Designing a nanobody against a toxin from Pseudomonadota

A proline at the start of a helix marked the binding site on this target, a toxin from Pseudomonadota. In the starting nanobody complex, a tyrosine and two tryptophans of the binder gathered around its ring. All structures here were generated computationally, and every effect on binding was predicted from them, not measured.

Target sequence, possibly one domain of the toxin: MPNFTFTPEALNDLTEIVKYTVAEWGKPQARTYVDGLKLVSNRLADQPSIGKNRPELARELYSFPYASHILFYTETLKGIIIVRVLHKNMDISQQF

Starting nanobody: EVQLVESGGGLVQAGGSLRLSCVASGININNNLMAWYRQPPGNERDWVATIILDITMYADSVKGRFTVSRDNAKNTLYLQMNSLEPEDTATYYCWDSKNRIWGQGTLVTVSS

Predicted structure:
């Protein structure tokens, strides 16, 4: 069964997103964001190829948009590893 | 003197249950994203579960069997593990995202 996992750095990214979302919109919106993230992550684990290959950023790196962010991940034998969750307006090249 | 200390590991038969604890000292974990990871023998450390505020996420391999929770008054993170399988054998680590620190780990061995 394909699965997804998070690096500690991706969890740090998520921490900042959730803190910001709670401050601006409250806990219900943060819960909605996390629930959607879980759904997208499961889709990517089942079908990693639906993301965009990003060889210009790192070898074997893929990206997929979610909300105002971009999930960055790599494929594994068991599914995917989510390595970063970055805001779509960031200078992505400086993050890798 | 900032540290995370896991406990509650041990030997258990398949189908059994264990409750792991992660006691934090020198830091407050109330608002932090906390996570459990596990490292099976000879393998890389894998994510197991995450809690931030009252929101939880689980790896598919443990969903429905494991529950992460936090007791803010005791500054303690928990992992309740039910219906244990031999594949759950690993050293379990807690992780505090804000301070970027790991605990020393607690070994869980599930015999068939």
């Amino acid at each position: 069964m394909p699965n997804f996992t998070f690096t500690p750095e991706a969890l740090n990214d998520l921490t900042e997103i959730v803190k910001y979302t709670v401050a601006e919109w409250g806990k219900p919106q943060a819960r909605t964001y996390v629930d959607g993230l879980k759904l997208v992550s499961n889709r990517l684990a089942d079908q990693p190829s639906i993301g965009k290959n990003r060889p210009e950023l790192a070898r074997e790196l893929y990206s997929f948009p979610y909300a105002s962010h971009i999930l960055f991940y790599t494929e594994t034998l068991k599914g995917i590893i989510i390595v970063r969750v970055l805001h779509k307006n960031m200078d992505i090249s400086q993050q890798f | 003197e900032v540290q995370l200390v896991e406990s509650g590991g041990g030997l258990v038969q398949a189908g059994g249950s264990l409750r792991l604890s992660c006691v934090a000292s020198g830091i407050n974990i109330n608002n932090n994203l906390m996570a459990w990871y596990r490292q099976p023998p000879g393998n890389e450390r894998d994510w197991v579960a995450t809690i931030i505020l009252d929101i939880t996420m689980y790896a598919d391999s443990v969903k429905g069997r494991f529950t992460v929770s936090r007791d803010n008054a005791k500054n303690t993170l928990y992992l309740q593990m039910n219906s244990l399988e031999p594949e759950d054998t690993a050293t379990y680590y807690c992780w505090d995202s804000k301070n970027r620190i790991w605990g020393q780990g607690t070994l869980v061995t599930v015999s068939s």

Every substitution was in the nanobody. Each candidate was built on, and compared with, the best design so far, called the baseline.

Y58M, in CDR2, was predicted to leave binding about the same. Neither tyrosine nor methionine kept a lasting contact with the toxin, although the binder's Ser97 gained a hydrogen bond to target Asn12. The starting design remained the baseline.

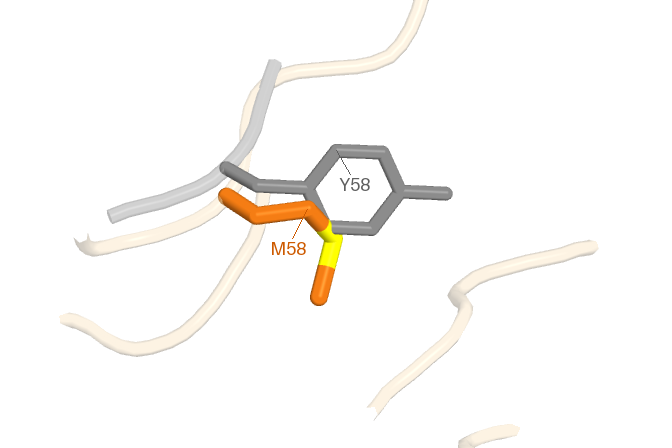
Y58M, with no target residue near enough to draw; close-ups show the old side chain in gray, the new in orange and target residues in blue. These views use one predicted model apiece and draw its polar contacts as dashes; the text follows the consensus of the predictions, so the two can differ.

S97P, in CDR3, was predicted to stabilize the complex greatly. Serine had hydrogen-bonded to target Thr15, whereas proline rested against target Leu11 and Asn12 and made a backbone hydrogen bond to Asn12. Elsewhere, among other shifts, the binder's Trp95 gained a hydrogen bond to the backbone of target Pro8. Proline offers a nonpolar ring and restricts the backbone, so it may have held the loop in a shape suited to the helix. This candidate became the baseline.

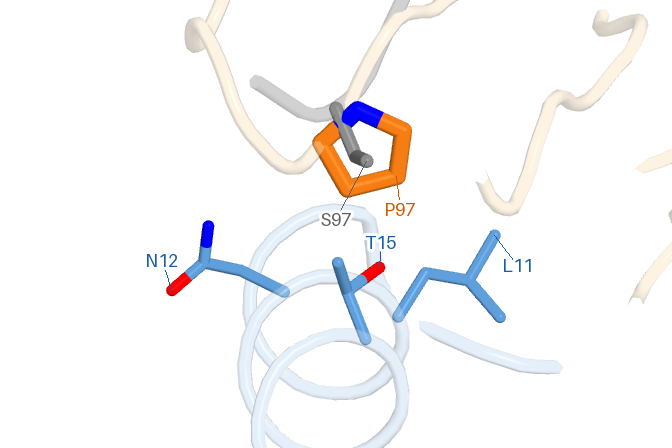
S97P with target Leu11, Asn12 and Thr15.

L53F, in CDR2, was predicted to impair binding and was dropped. Leucine had reached target Val18, Val22, Lys27 and Ala30, but phenylalanine kept only Val22 and Lys27. A flat, rigid ring probably followed this surface less well than a branched chain.

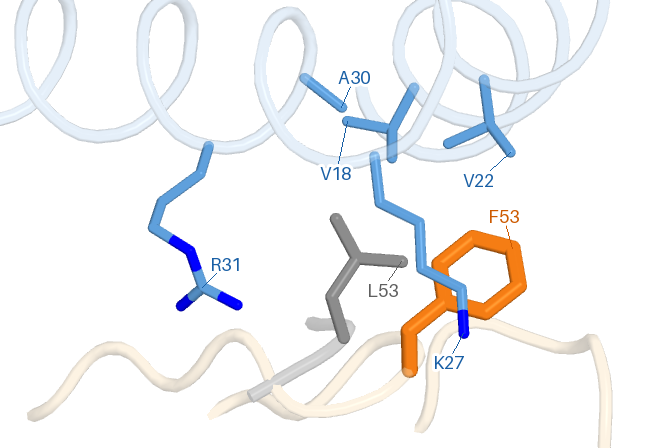
L53F with target Val18, Val22, Lys27, Ala30 and Arg31.

With M57H, also in CDR2, predicted binding diminished sharply. Methionine had lain against target Phe6 and Lys38. Histidine kept Lys38 but traded Phe6 for Phe4, while the binder's Trp47 lost its own contact with target Phe4. A polar ring seemed a poor replacement for a flexible, greasy chain beside these aromatics, and methionine stayed.

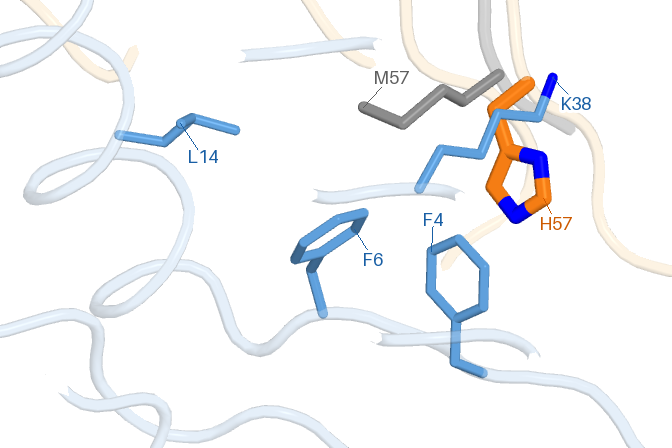
M57H with target Phe4, Phe6, Leu14 and Lys38.

The CDR2 substitution I55Y was predicted to destabilize the complex severely and was discarded. Isoleucine had touched target Arg31 and Val34. Tyrosine left Arg31, lay against Val34, Asp35 and Lys38, and hydrogen-bonded to Asp35, while the binder's Arg100 lost a salt bridge to target Glu9. The bulky ring may have shifted the interface at a cost that a new hydrogen bond could not repay.

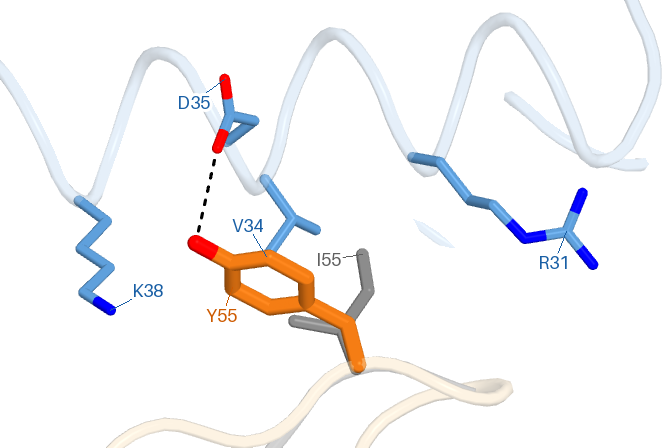
I55Y with target Arg31, Val34, Asp35 and Lys38.

T50I, in CDR2, was predicted to diminish binding. Threonine had only grazed target Leu11, and isoleucine made fuller contact with it. That looked favorable, so the contacts did not explain the result. The baseline kept threonine.

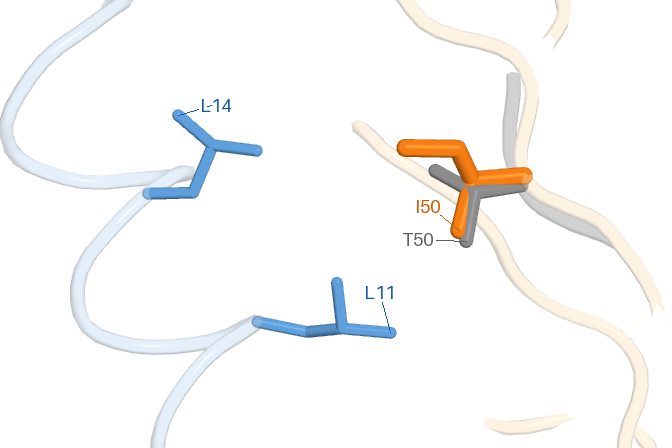
T50I with target Leu11 and Leu14.

Together, L53W and D54Y in CDR2 were predicted to impair binding, and neither was kept. Tryptophan touched the same target residues as leucine. Tyrosine stayed against target Arg31 but replaced aspartate's salt bridge with a hydrogen bond. Losing the charge pair was a plausible cost, as was the added bulk, but the two effects could not be separated.

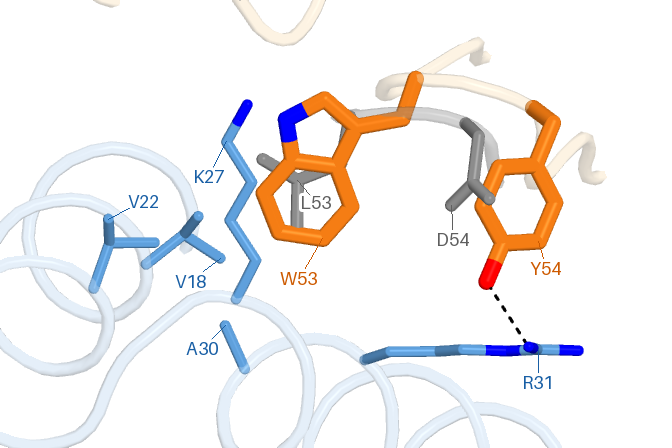
L53W and D54Y with target Val18, Val22, Lys27, Ala30 and Arg31.

R100S, in CDR3, was predicted to destabilize the complex. Arginine had formed a salt bridge with target Glu9 and a hydrogen bond with Asn12, while serine, probably too short to reach, held no persistent contact. The binder's Trp95 and Pro97 also lost their hydrogen bonds to the toxin, suggesting that a long side chain here helped seat the loop. Arginine was retained.

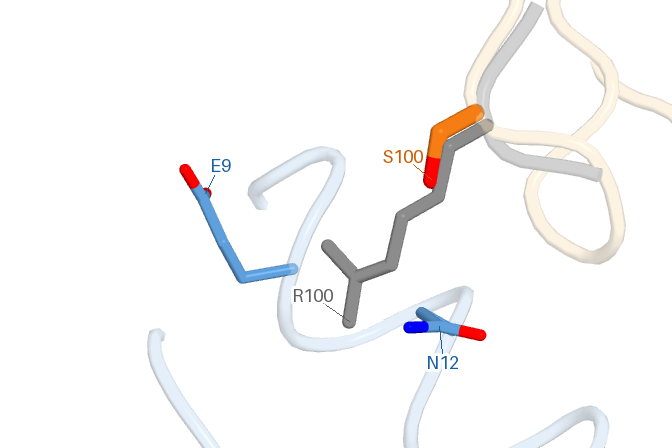
R100S with target Glu9 and Asn12.

K98D, a charge reversal in CDR3, was predicted to boost binding. Lysine had merely brushed target Asn12 and Thr15, whereas aspartate formed a salt bridge with target Lys19. Placing an opposite charge near that lysine likely accounted for the gain. The binder's Asn31 also picked up a hydrogen bond to target Lys27, and its Pro97 a contact with target Thr15. The baseline now carried S97P and K98D.

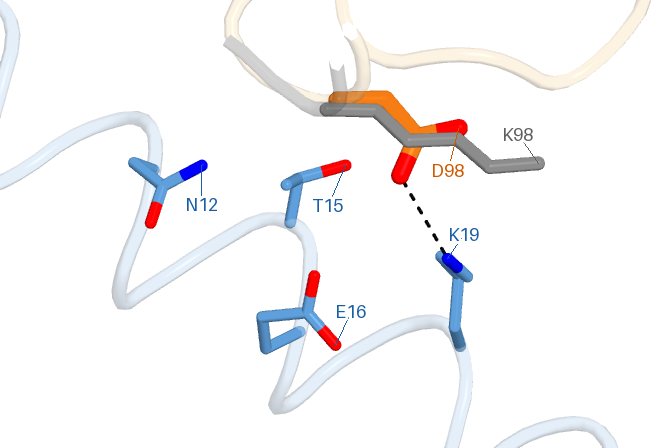
K98D with target Asn12, Thr15, Glu16 and Lys19.

W95Q, in CDR3, was predicted to impair binding heavily and was set aside. Tryptophan had covered target Pro8 and Leu11 and hydrogen-bonded to the Pro8 backbone. Glutamine can also donate a hydrogen bond, but it scarcely reached either residue. This nonpolar patch apparently needed a broad ring against it.

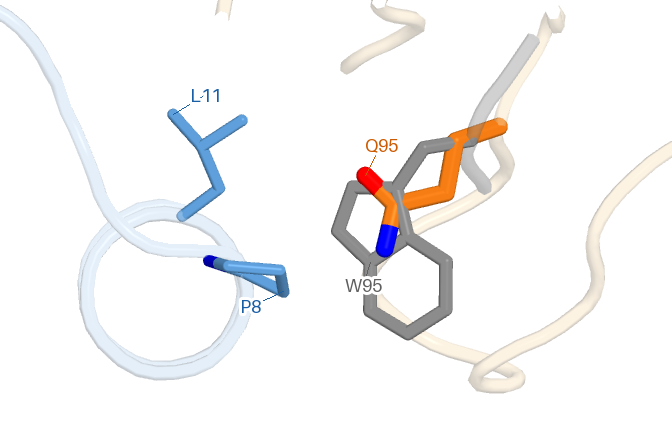
W95Q with target Pro8 and Leu11.

For I55L, in CDR2, predicted binding was essentially unchanged. Leucine met target Arg31 and Val34 as isoleucine had, so the position of the branch seemed to matter little. The baseline stood.

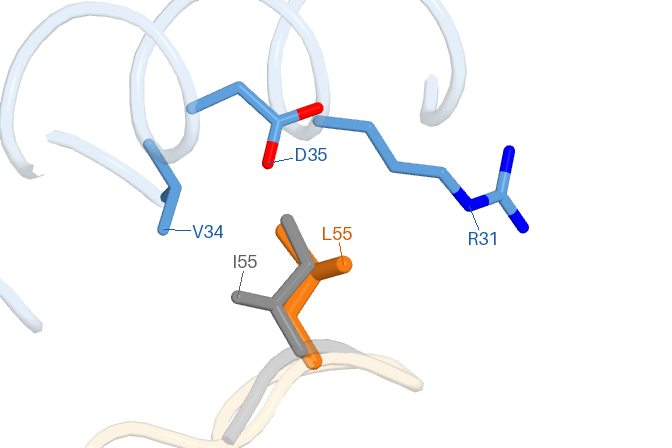
I55L with target Arg31, Val34 and Asp35.

L53N, in CDR2, was predicted to diminish binding greatly and was not adopted. In this baseline leucine leaned on target Ala30 and Arg31, while asparagine made only glancing contact with Val22 and Lys27. Because the two side chains are fairly close in size, the loss of nonpolar character was the likely cause.

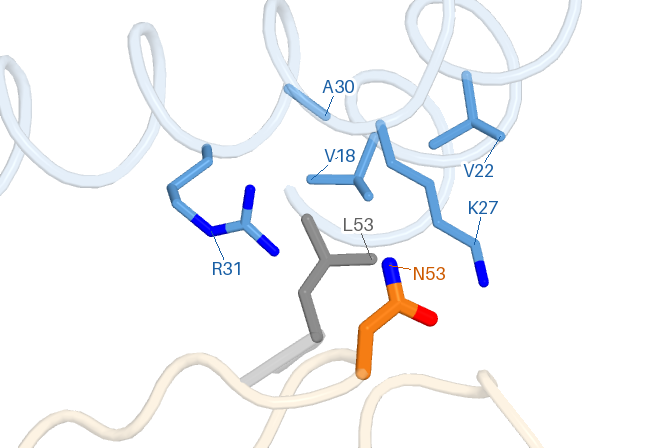
L53N with target Val18, Val22, Lys27, Ala30 and Arg31.

R100K, in CDR3, made little difference to predicted binding. Lysine stayed against target Asn12 without arginine's hydrogen bond. Set beside the serine result, this suggested that length or positive charge mattered more than that particular bond. Arginine remained in the baseline.

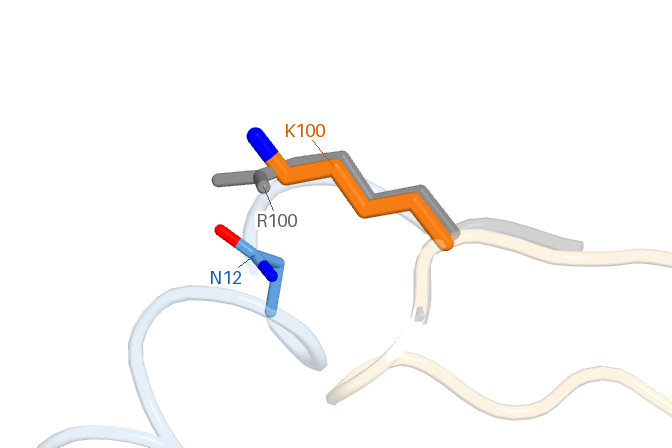
R100K with target Asn12.

A35L, in CDR1, was predicted to destabilize the complex drastically and was rejected. Alanine had just skimmed target Leu11. With leucine, no reliable bound arrangement emerged, so there were no new contacts to interpret. Lack of room for a larger side chain was one possible reason.

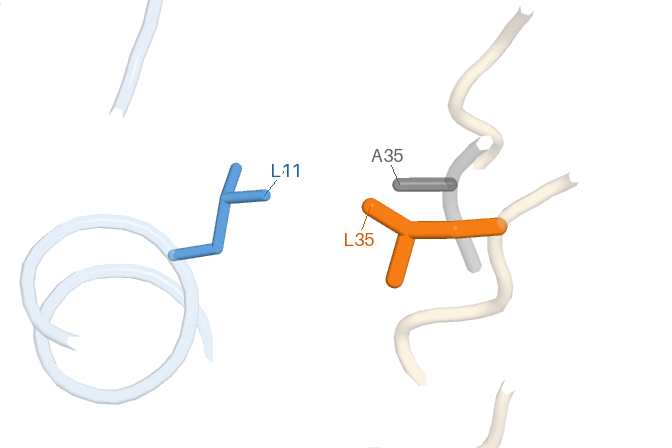
A35L with target Leu11.

The CDR2 substitution I52M was predicted to be roughly neutral. Methionine preserved isoleucine's contacts with target Val18 and Val34, though not with Leu14. Either nonpolar chain seemed adequate, and isoleucine stayed.

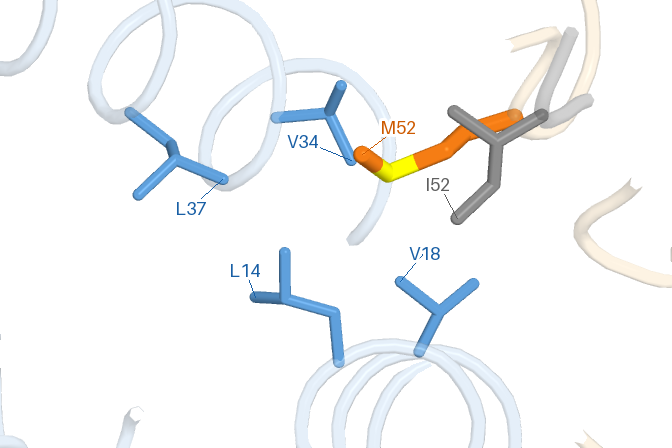
I52M with target Leu14, Val18, Val34 and Leu37.

I55M, in the same loop, left the predicted stability of the complex about where it was. Methionine still lay against target Arg31 and Val34, although the binder's Leu53 lost its contacts with target Ala30 and Arg31, and the binder's Asn31 its bond to target Lys27. The baseline did not change.

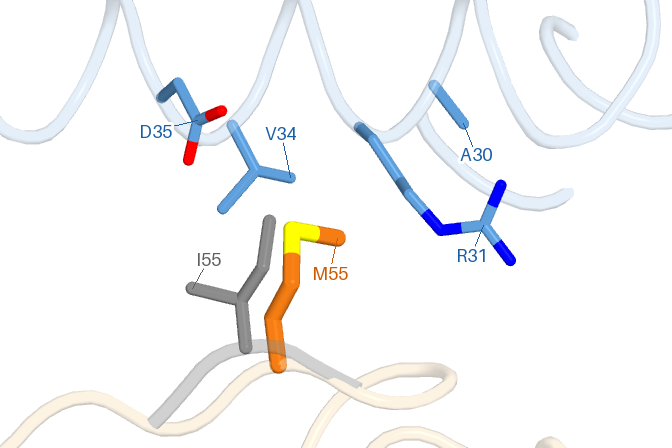
I55M with target Ala30, Arg31, Val34 and Asp35.

Together, I29F and N32H in CDR1 were predicted to improve binding. Position 29 had no regular contact with the toxin before or after. At position 32, asparagine had none either, but histidine settled against target Val18, Lys19 and Val22, while the binder's Asn31 lost its hydrogen bond to target Lys27. The added coverage of the helix offered a plausible explanation, but neither substitution was tested alone, so the gain belonged to the pair. Both entered the baseline.

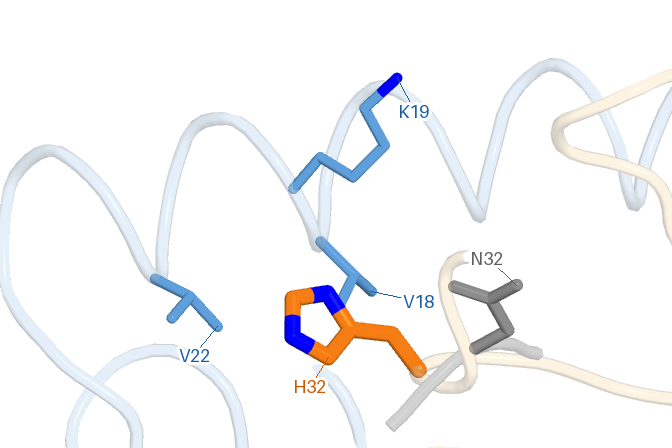
N32H with target Val18, Lys19 and Val22.

W95F, in CDR3, was predicted to leave binding much as it was. Phenylalanine still covered target Pro8 and Leu11 but could not hydrogen-bond to the Pro8 backbone, and the binder's Tyr37 lost a bond to the backbone of target Thr7. Taken with the glutamine result, this implied that aromatic packing counted for more than the hydrogen bond. Tryptophan was kept.

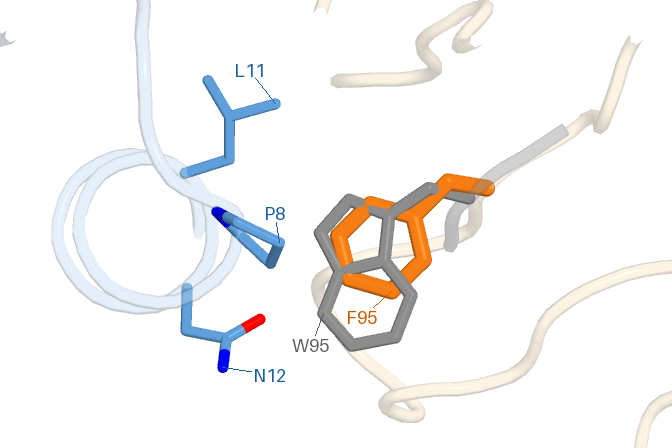
W95F with target Pro8, Leu11 and Asn12.

The best design overall carried I29F, N32H, S97P and K98D. It was predicted to bind far better than the starting nanobody, with a confidently modelled interface.

Final nanobody: EVQLVESGGGLVQAGGSLRLSCVASGINFNNHLMAWYRQPPGNERDWVATIILDITMYADSVKGRFTVSRDNAKNTLYLQMNSLEPEDTATYYCWDPDNRIWGQGTLVTVSS

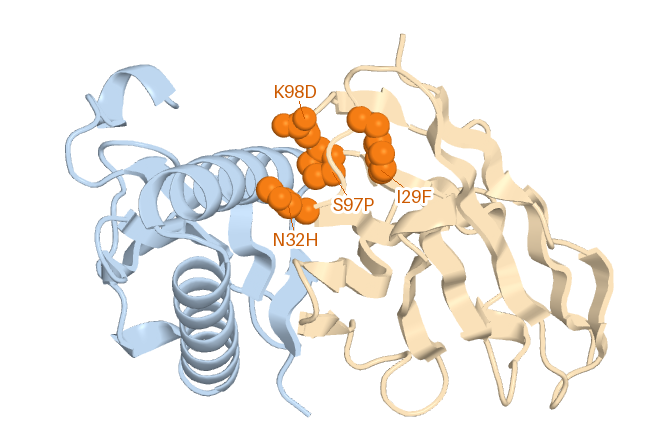
The whole final complex, with the target in pale blue, the binder in pale orange and side chains that differ from the start as orange spheres.

The predictions favored a binder that covered the nonpolar face of the toxin's first helix. Around target Pro8 and Leu11, that meant an aromatic residue at binder position 95 and proline at 97, alongside the binder's Leu33, Tyr37 and Trp102, which were never varied. Farther along the helix, they favored histidine at binder position 32, introduced with phenylalanine at 29. They also favored complementary charges nearby: aspartate at 98 for target Lys19, arginine or lysine at 100 near target Glu9 and Asn12, and, less certainly, aspartate at 54 for target Arg31.

In CDR2, the predictions favored medium-sized nonpolar chains: isoleucine or methionine at 52, leucine at 53, isoleucine, leucine or methionine at 55, and methionine at 57 beside target Phe4 and Phe6. They argued against the rings tried at binder positions 53, 55 and 57, polar amides at 53 and 95, a short side chain at 100, and larger nonpolar residues at 35 and 50.